# Nanobody substitutions against a glyoxalase-domain protein

The target was a glyoxalase/fosfomycin resistance/dioxygenase domain-containing protein from Candidatus Pelagibacterales.

Target sequence: MKGFVMIGTNDLESSAKFYDKLLDIIGLKAIYSDNKRIGYAHRDEDDVEFYVTKPANGDVATCGNGTQVSFSTDSREKVNNFHKVGMDIGGKNEGLPGIRPSGGDVYYAYVRDLDGNKICAYTNSEI

Starting nanobody, numbered sequentially along the chain: EVQLVESGGGLVQAGGSLRLSCVASGITVRDSYLAWYRQPPGNERDWVATIGRSWTSYADSVKGRFTVSRDNAKNTLYLQMNSLEPEDTATYYCWDIRNRIWGQGTLVTVSS

Backbone model:
């Protein structure tokens, strides 16, 4: 997909530390920073793919029920590590690494970030 | 080890110009995502500008007056500051976004 996703945070510094570690597992690095937001992209990309931001209206950030941000990755090992690191750095479990009945052979893991946003890593790879 | 060393700060009169330098080691400036922040006396660090590979971004308060650039041969980031105002008085810091590394800062004082 050509575009970017933006999620809200109530503590930008804490969220930046969380996502620096979490997204590094799946090959994303911070490439943008200002007073309000941090932007991430895959190693060779120059355009931000994912922002964590203070809300533009200045109000408390909330997560939307039914909203999920999903990241494709190239191995099941990276999906496993994404979940493990997410737990180690203060995230909450939202779904252990594995195959889902409705997802065929696709391998998923789910964490909630420090603000309760639902984040998924998945792969179509069988290895 | 990544290190960033700022220089070029000093005392300048309002309306004047100054160029700051940030010499990098342990990274290649050509391939890096770098920013300038400033910390006015008694205040928090405030974002000034960011440079990526093919883009730049500036705080509203400095647009049109400040220009961020790099010299890849010298592995150096620059901040050209024109039309300086007393409100620009601050310690200026270079920041490596990916590695989360600050330089030690260089003081700019703008007098009336």
């Amino acid at each position: 997909m050509k575009g970017f996703v933006m999620i809200g945070t109530n503590d930008l510094e804490s969220s930046a530390k969380f996502y620096d570690k979490l997204l590094d597992i799946i090959g994303l690095k911070a490439i943008y920073s200002d007073n309000k937001r941090i932007g991430y992209a895959h190693r060779d990309e120059d355009d931000v793919e994912f922002y964590v931001t203070k809300p533009a209206n200045g109000d408390v950030a909330t997560c939307g029920n039914g909203t999920q941000v999903s990241f494709s990755t190239d191995s099941r090992e990276k999906v496993n590590n994404f979940h493990k690191v997410g737990m180690d750095i203060g995230g909450k479990n939202e779904g252990l690494p594995g195959i889902r009945p409705s997802g065929g052979d696709v391998y998923y893991a789910y964490v909630r970030d420090l603000d309760g946003n639902k984040i998924c890593a998945y792969t179509n790879s069988e290895i | 080890e990544v290190q960033l060393v700022e220089s070029g700060g000093g005392l300048v009169q309002a309306g004047g110009s100054l160029r700051l330098s940030c010499v990098a080691s342990g990274i290649t400036v050509r391939d890096s995502y770098l920013a300038w922040y400033r910390q006015p006396p008694g205040n928090e660090r405030d974002w000034v500008a960011t440079i990526g590979r093919s883009w730049t971004s500036y705080a509203d308060s400095v647009k049109g007056r400040f220009t961020v650039s790099r010299d890849n041969a010298k592995n150096t980031l620059y901040l050209q500051m024109n039309s300086l105002e007393p409100e620009d008085t601050a310690t200026y810091y270079c920041w490596d976004i990916r590695n989360r590394i600050w330089g030690q800062g260089t003081l700019v004082t703008v007098s009336s």

All structures and outcomes here are computed predictions that no experiment has checked.

1. The first candidate combined Y33→L in CDR1 and I97→L in CDR3. Y33 had packed against target I31 and hydrogen-bonded to target D46, while I97 lay along target A30, I31, Y32 and S33. The pair was predicted to bind much worse and was dropped. L33 packed on target A30 to Y32 without the hydrogen bond, and L97 only grazed the target. The nanobody shifted, and framework hydrogen bonds to target S33 and N35 broke, which probably contributed.

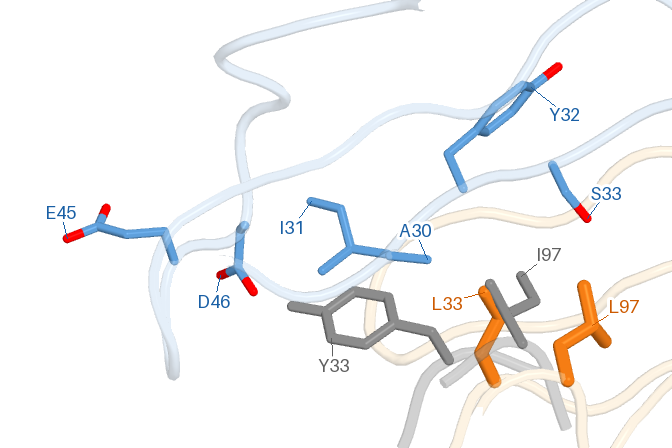
Y33→L and I97→L near target A30 to S33, E45 and D46, with old side chains gray, new ones orange and target residues blue. Each close-up shows one of several predicted models, with close polar atoms joined by dashes; the description keeps to bonds found in a majority of the models.

2. T50→N changed a CDR2 residue that packed on target Y32 and hydrogen-bonded to the backbone of target S33. Predicted affinity increased, and this candidate became the parent sequence. N50 kept both interactions, and framework Y37 gained a bond to the same backbone. The amide may have suited the exposed edge of this target strand better than the hydroxyl.

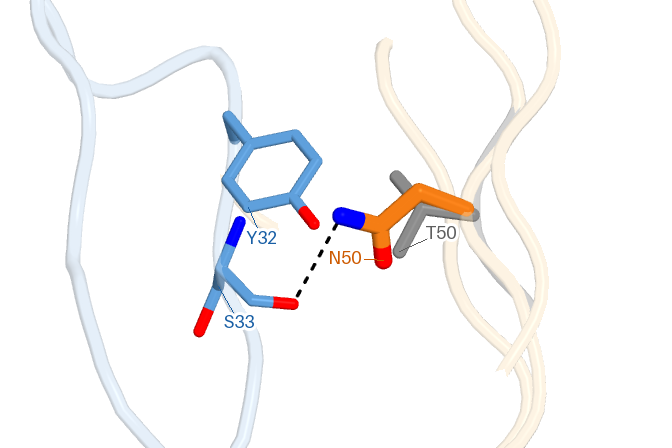
T50→N beside target Y32 and S33.

3. R53→Y replaced a CDR2 arginine that rested on target D46 and bonded to it through its own backbone. The result was a large predicted loss, so R53 stayed. The model could not place the candidate reliably. A flexible, positive side chain plausibly suited the acidic target loop, D44 to D46, better than a neutral ring.

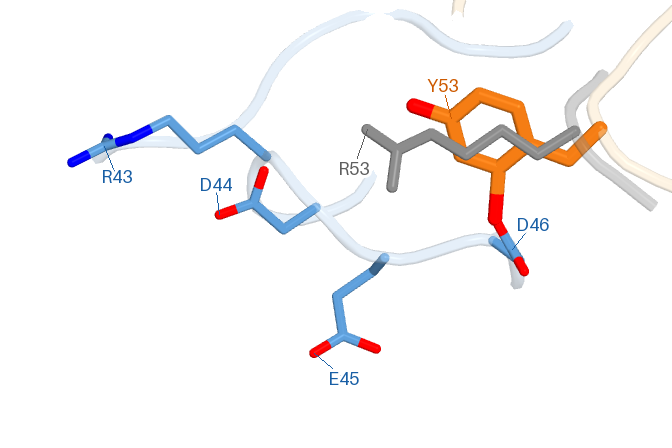
R53→Y near target R43 to D46.

4. Y33→M was paired with R98→K in CDR3. Y33 had contacted target I31 and D46, and R98 had packed on target K29 and bonded to the backbone of target R43. The candidate came out far behind in the prediction and was discarded. Its binding position was uncertain. Methionine lacks tyrosine's ring and hydroxyl, and lysine offers fewer hydrogen-bond donors than arginine, so either could have mattered.

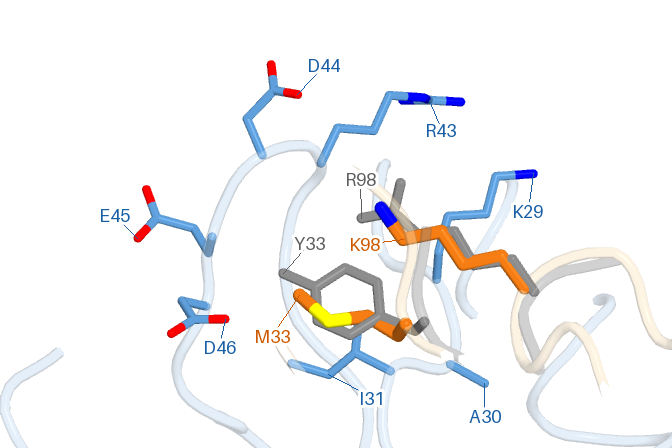
Y33→M and R98→K near target K29 to I31 and R43 to D46.

5. I97→L was next made alone, at the residue covering target A30 to S33. It underperformed in silico, and isoleucine was retained. L97 no longer packed on target A30, and hydrogen bonds from binder Y37 to the target S33 backbone and from binder S57 to target Y32 disappeared. Leucine branches one carbon farther from the backbone, which may have fitted the strand less well.

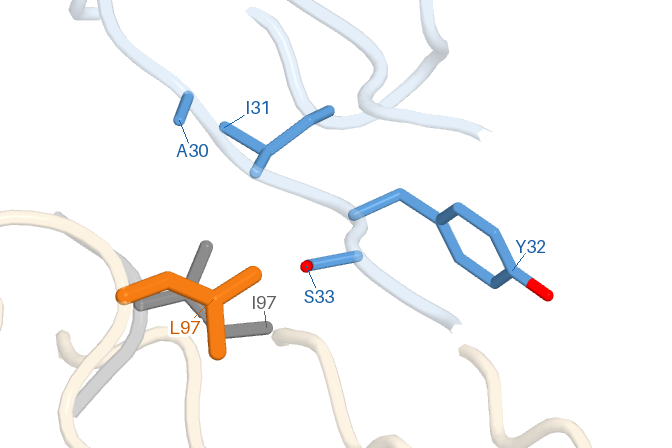
I97→L against target A30 to S33.

6. G52→R and S54→G both altered CDR2. G52 had only brushed target D46, whereas S54 bonded to it through both backbone and side chain. Predicted affinity fell sharply, leaving the parent sequence unchanged. No dependable complex emerged. Arginine may have crowded the space left by glycine, or the serine hydroxyl may have been missed.

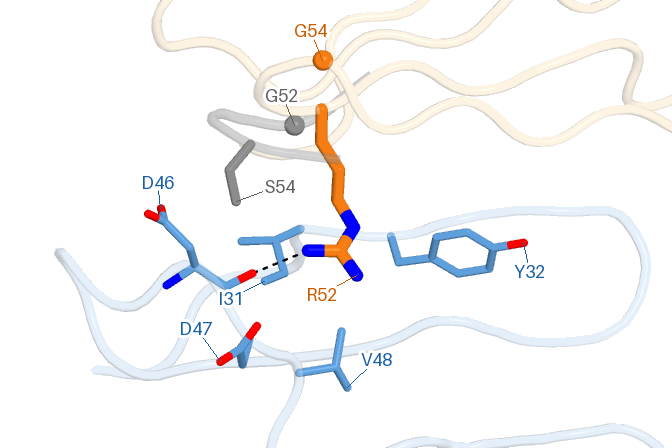
G52→R and S54→G near target I31, Y32 and D46 to V48.

7. I97→Q and R100→V changed the CDR3 residues that packed along target A30 to S33 and formed a salt bridge with target D20, respectively. This candidate was predicted to bind far worse and was set aside. The model found no convincing arrangement for it. Making a packing residue polar and removing a charge pair were both plausible causes.

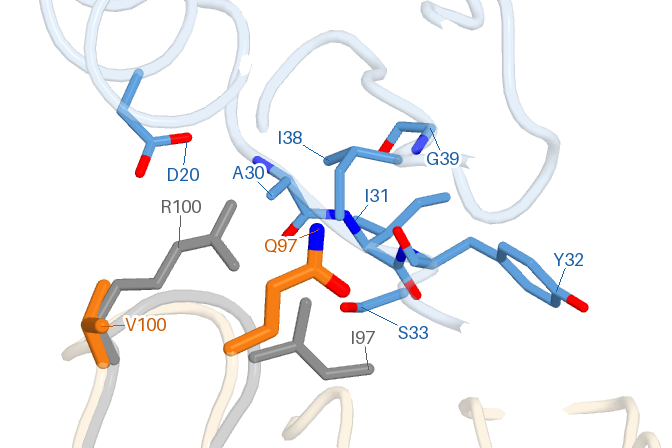
I97→Q and R100→V, overlaid on the parent's pose, near target D20, A30 to S33 and I38.

8. Y33→W came with R98→Q. Y33 had packed on target I31 and D46 and bonded to the latter, while R98 touched target K29 and the R43 backbone. The pair gave a predicted gain and was carried forward. W33 kept the I31 packing and D46 bond and reached target D44, which also formed a salt bridge with binder R53. Q98 stayed on target K29 and bonded to the target A30 backbone. A larger ring or the removal of positive charge beside a lysine could each have helped.

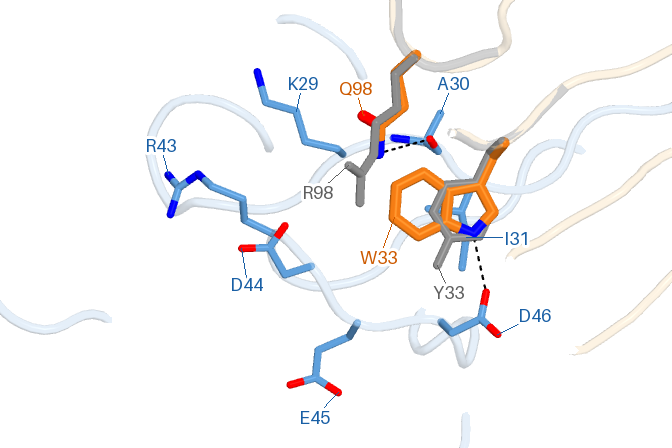
Y33→W and R98→Q near target K29 to I31 and R43 to D46.

9. S54→N and Q98→I replaced the serine bonded to target D46 and the glutamine contacting target K29 and the A30 backbone. The candidate underperformed badly in silico and was not kept. N54 preserved the serine's bonds, while I98 still packed on K29 but lost the A30 bond. That loss may have contributed, although the contacts changed little for so large a drop.

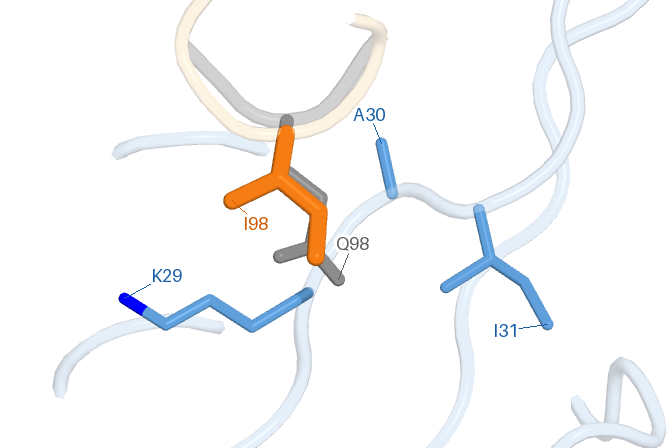
Q98→I beside target K29 to I31.

10. W95→Y and I97→V reduced the size of two CDR3 residues. W95 had made only marginal contact with target S33, and I97 spanned target A30 to S33. This candidate came out ahead in the prediction and became the parent sequence. Both new residues kept the old contacts. In the framework, W47 gained packing on target Y32, and the R45 backbone replaced binder D46 in bonding to target N35. The smaller side chains perhaps let the framework settle more favorably, though neither was tested alone.

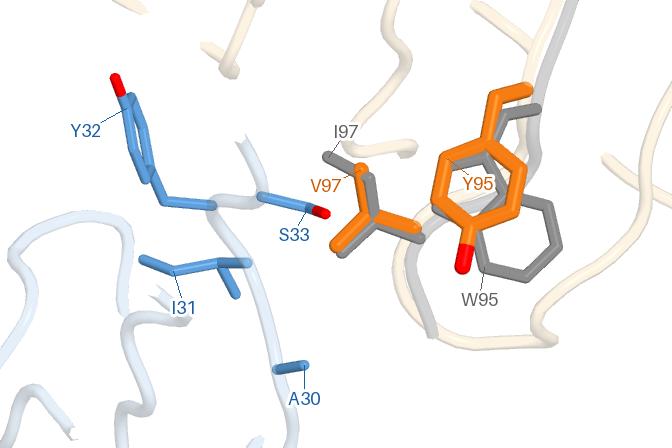
W95→Y and I97→V against target A30 to S33.

11. S54→D and R100→H altered the serine bonded to target D46 and the arginine paired with target D20. A large predicted loss followed, and neither was adopted. D54 kept its backbone bond but put a negative charge beside target D46, and H100 made a hydrogen bond in place of the salt bridge. Both probably worsened the electrostatic match to this acidic surface.

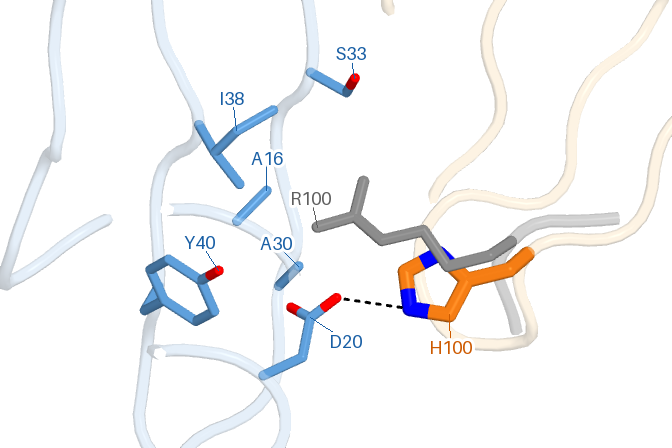
R100→H near target A16, D20, A30, S33, I38 and Y40.

12. W33→F was combined with G52→L. W33 had packed on target I31 and D44 and bonded to target D46, which G52 scarcely reached. The candidate was predicted to bind much worse, so the parent sequence stood. Its placement on the target was unreliable. Phenylalanine's ring cannot donate that hydrogen bond, and leucine may have been too bulky for position 52.

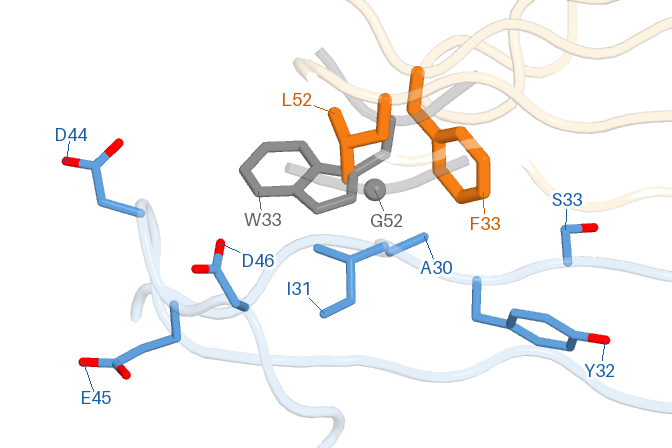
W33→F and G52→L near target A30 to S33 and D44 to D46.

13. W33→H and W55→S exchanged two tryptophans. W33 had contacted target I31, D44 and D46, while W55, in CDR2, packed on target Y32 and bonded to the backbone and side chain of target D46. Predicted affinity decreased steeply, and both tryptophans stayed. The replacements still bonded to D46, but H33 lost the D44 packing, and S55 lost the Y32 packing and the backbone bond. Binder Q98 also released target A30. Hydrogen bonding apparently could not make up for the missing aromatic surface.

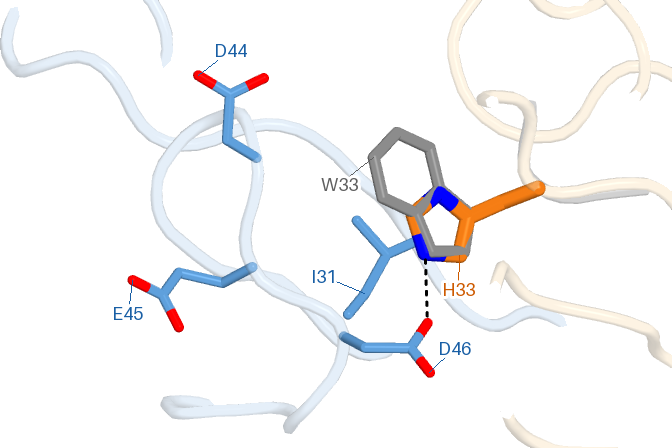
W33→H beside target I31 and D44 to D46.

14. N50→L and Q98→I swapped out amides that packed on target Y32 and K29 and bonded to the target backbone at S33 and A30, respectively. The pair fell far behind in the prediction and was dropped. The model did not settle on a binding mode. Neither new side chain could hydrogen-bond, which may have left the target's backbone groups without partners.

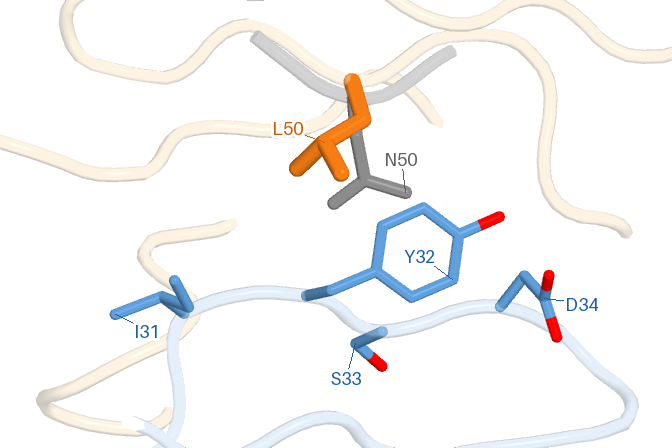
N50→L, overlaid on the parent's pose, near target I31 to D34.

15. S54→P and Y95→R changed the serine bonded to target D46 and the tyrosine lightly touching target S33. This candidate strongly underperformed in silico and was discarded. R95 gained a bond to S33, but P54, lacking a backbone NH and a hydroxyl, merely packed on D46. Binder W33 lost its D46 bond and D44 packing, and binder R53 moved its salt bridge from D44 to D46. The disrupted hold on this target loop probably outweighed the new bond.

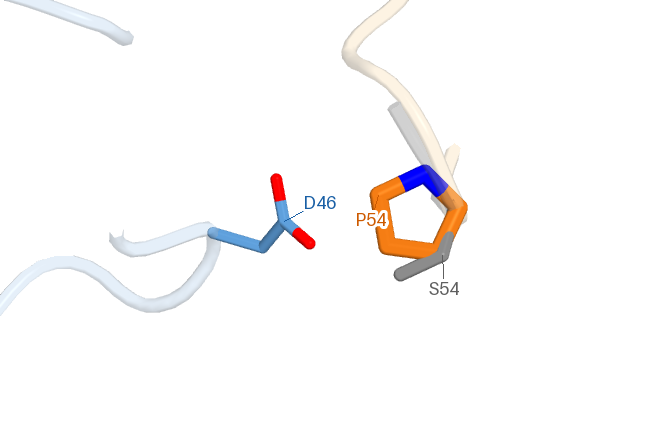
S54→P beside target D46.

16. V97→L enlarged the residue lying along target A30 to S33. It was predicted to bind worse, and valine remained. L97 again lost the A30 packing, and the bond to target N35 reverted from binder R45 to binder D46. Together with candidate 5, this suggested that the site preferred a β-branched side chain.

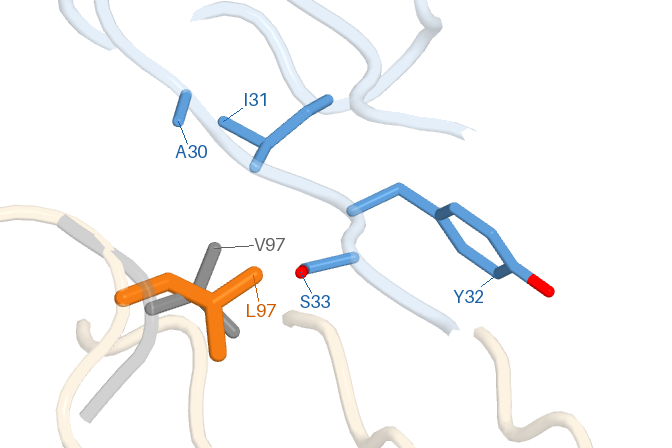
V97→L against target A30 to S33.

The best design overall was candidate 10, carrying Y33→W, T50→N, W95→Y, I97→V and R98→Q. It was predicted to bind far better than the starting nanobody, with a confidently modelled interface.

Final sequence: EVQLVESGGGLVQAGGSLRLSCVASGITVRDSWLAWYRQPPGNERDWVANIGRSWTSYADSVKGRFTVSRDNAKNTLYLQMNSLEPEDTATYYCYDVQNRIWGQGTLVTVSS

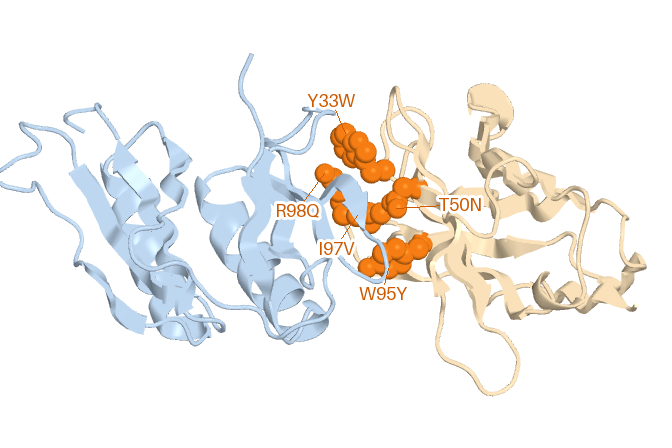
The final complex, with the target pale blue, the nanobody pale orange and side chains that differ from the start as orange spheres.

The predictions favored a binder that covered the target from K29 to N35 while holding its acidic residues. Along that stretch, they preferred β-branched valine or isoleucine at binder position 97 and backbone-bonding amides at 50 and 98, supported by framework Y37, R45 and W47. At target D44 and D46, they favored large hydrogen-bonding aromatics at 33 and 55, arginine at 53, and serine at 54 with its backbone NH available. Binder R100 supplied the salt bridge to target D20.

The clearest substitutions to avoid, each a predicted loss on its own, were leucine at 97 and tyrosine at 53. The predictions also disfavored bulk at 52, smaller side chains at 33 or 55, aliphatic residues at 50 or 98, replacing S54 and removing the charge at 100, although that evidence came only from paired substitutions.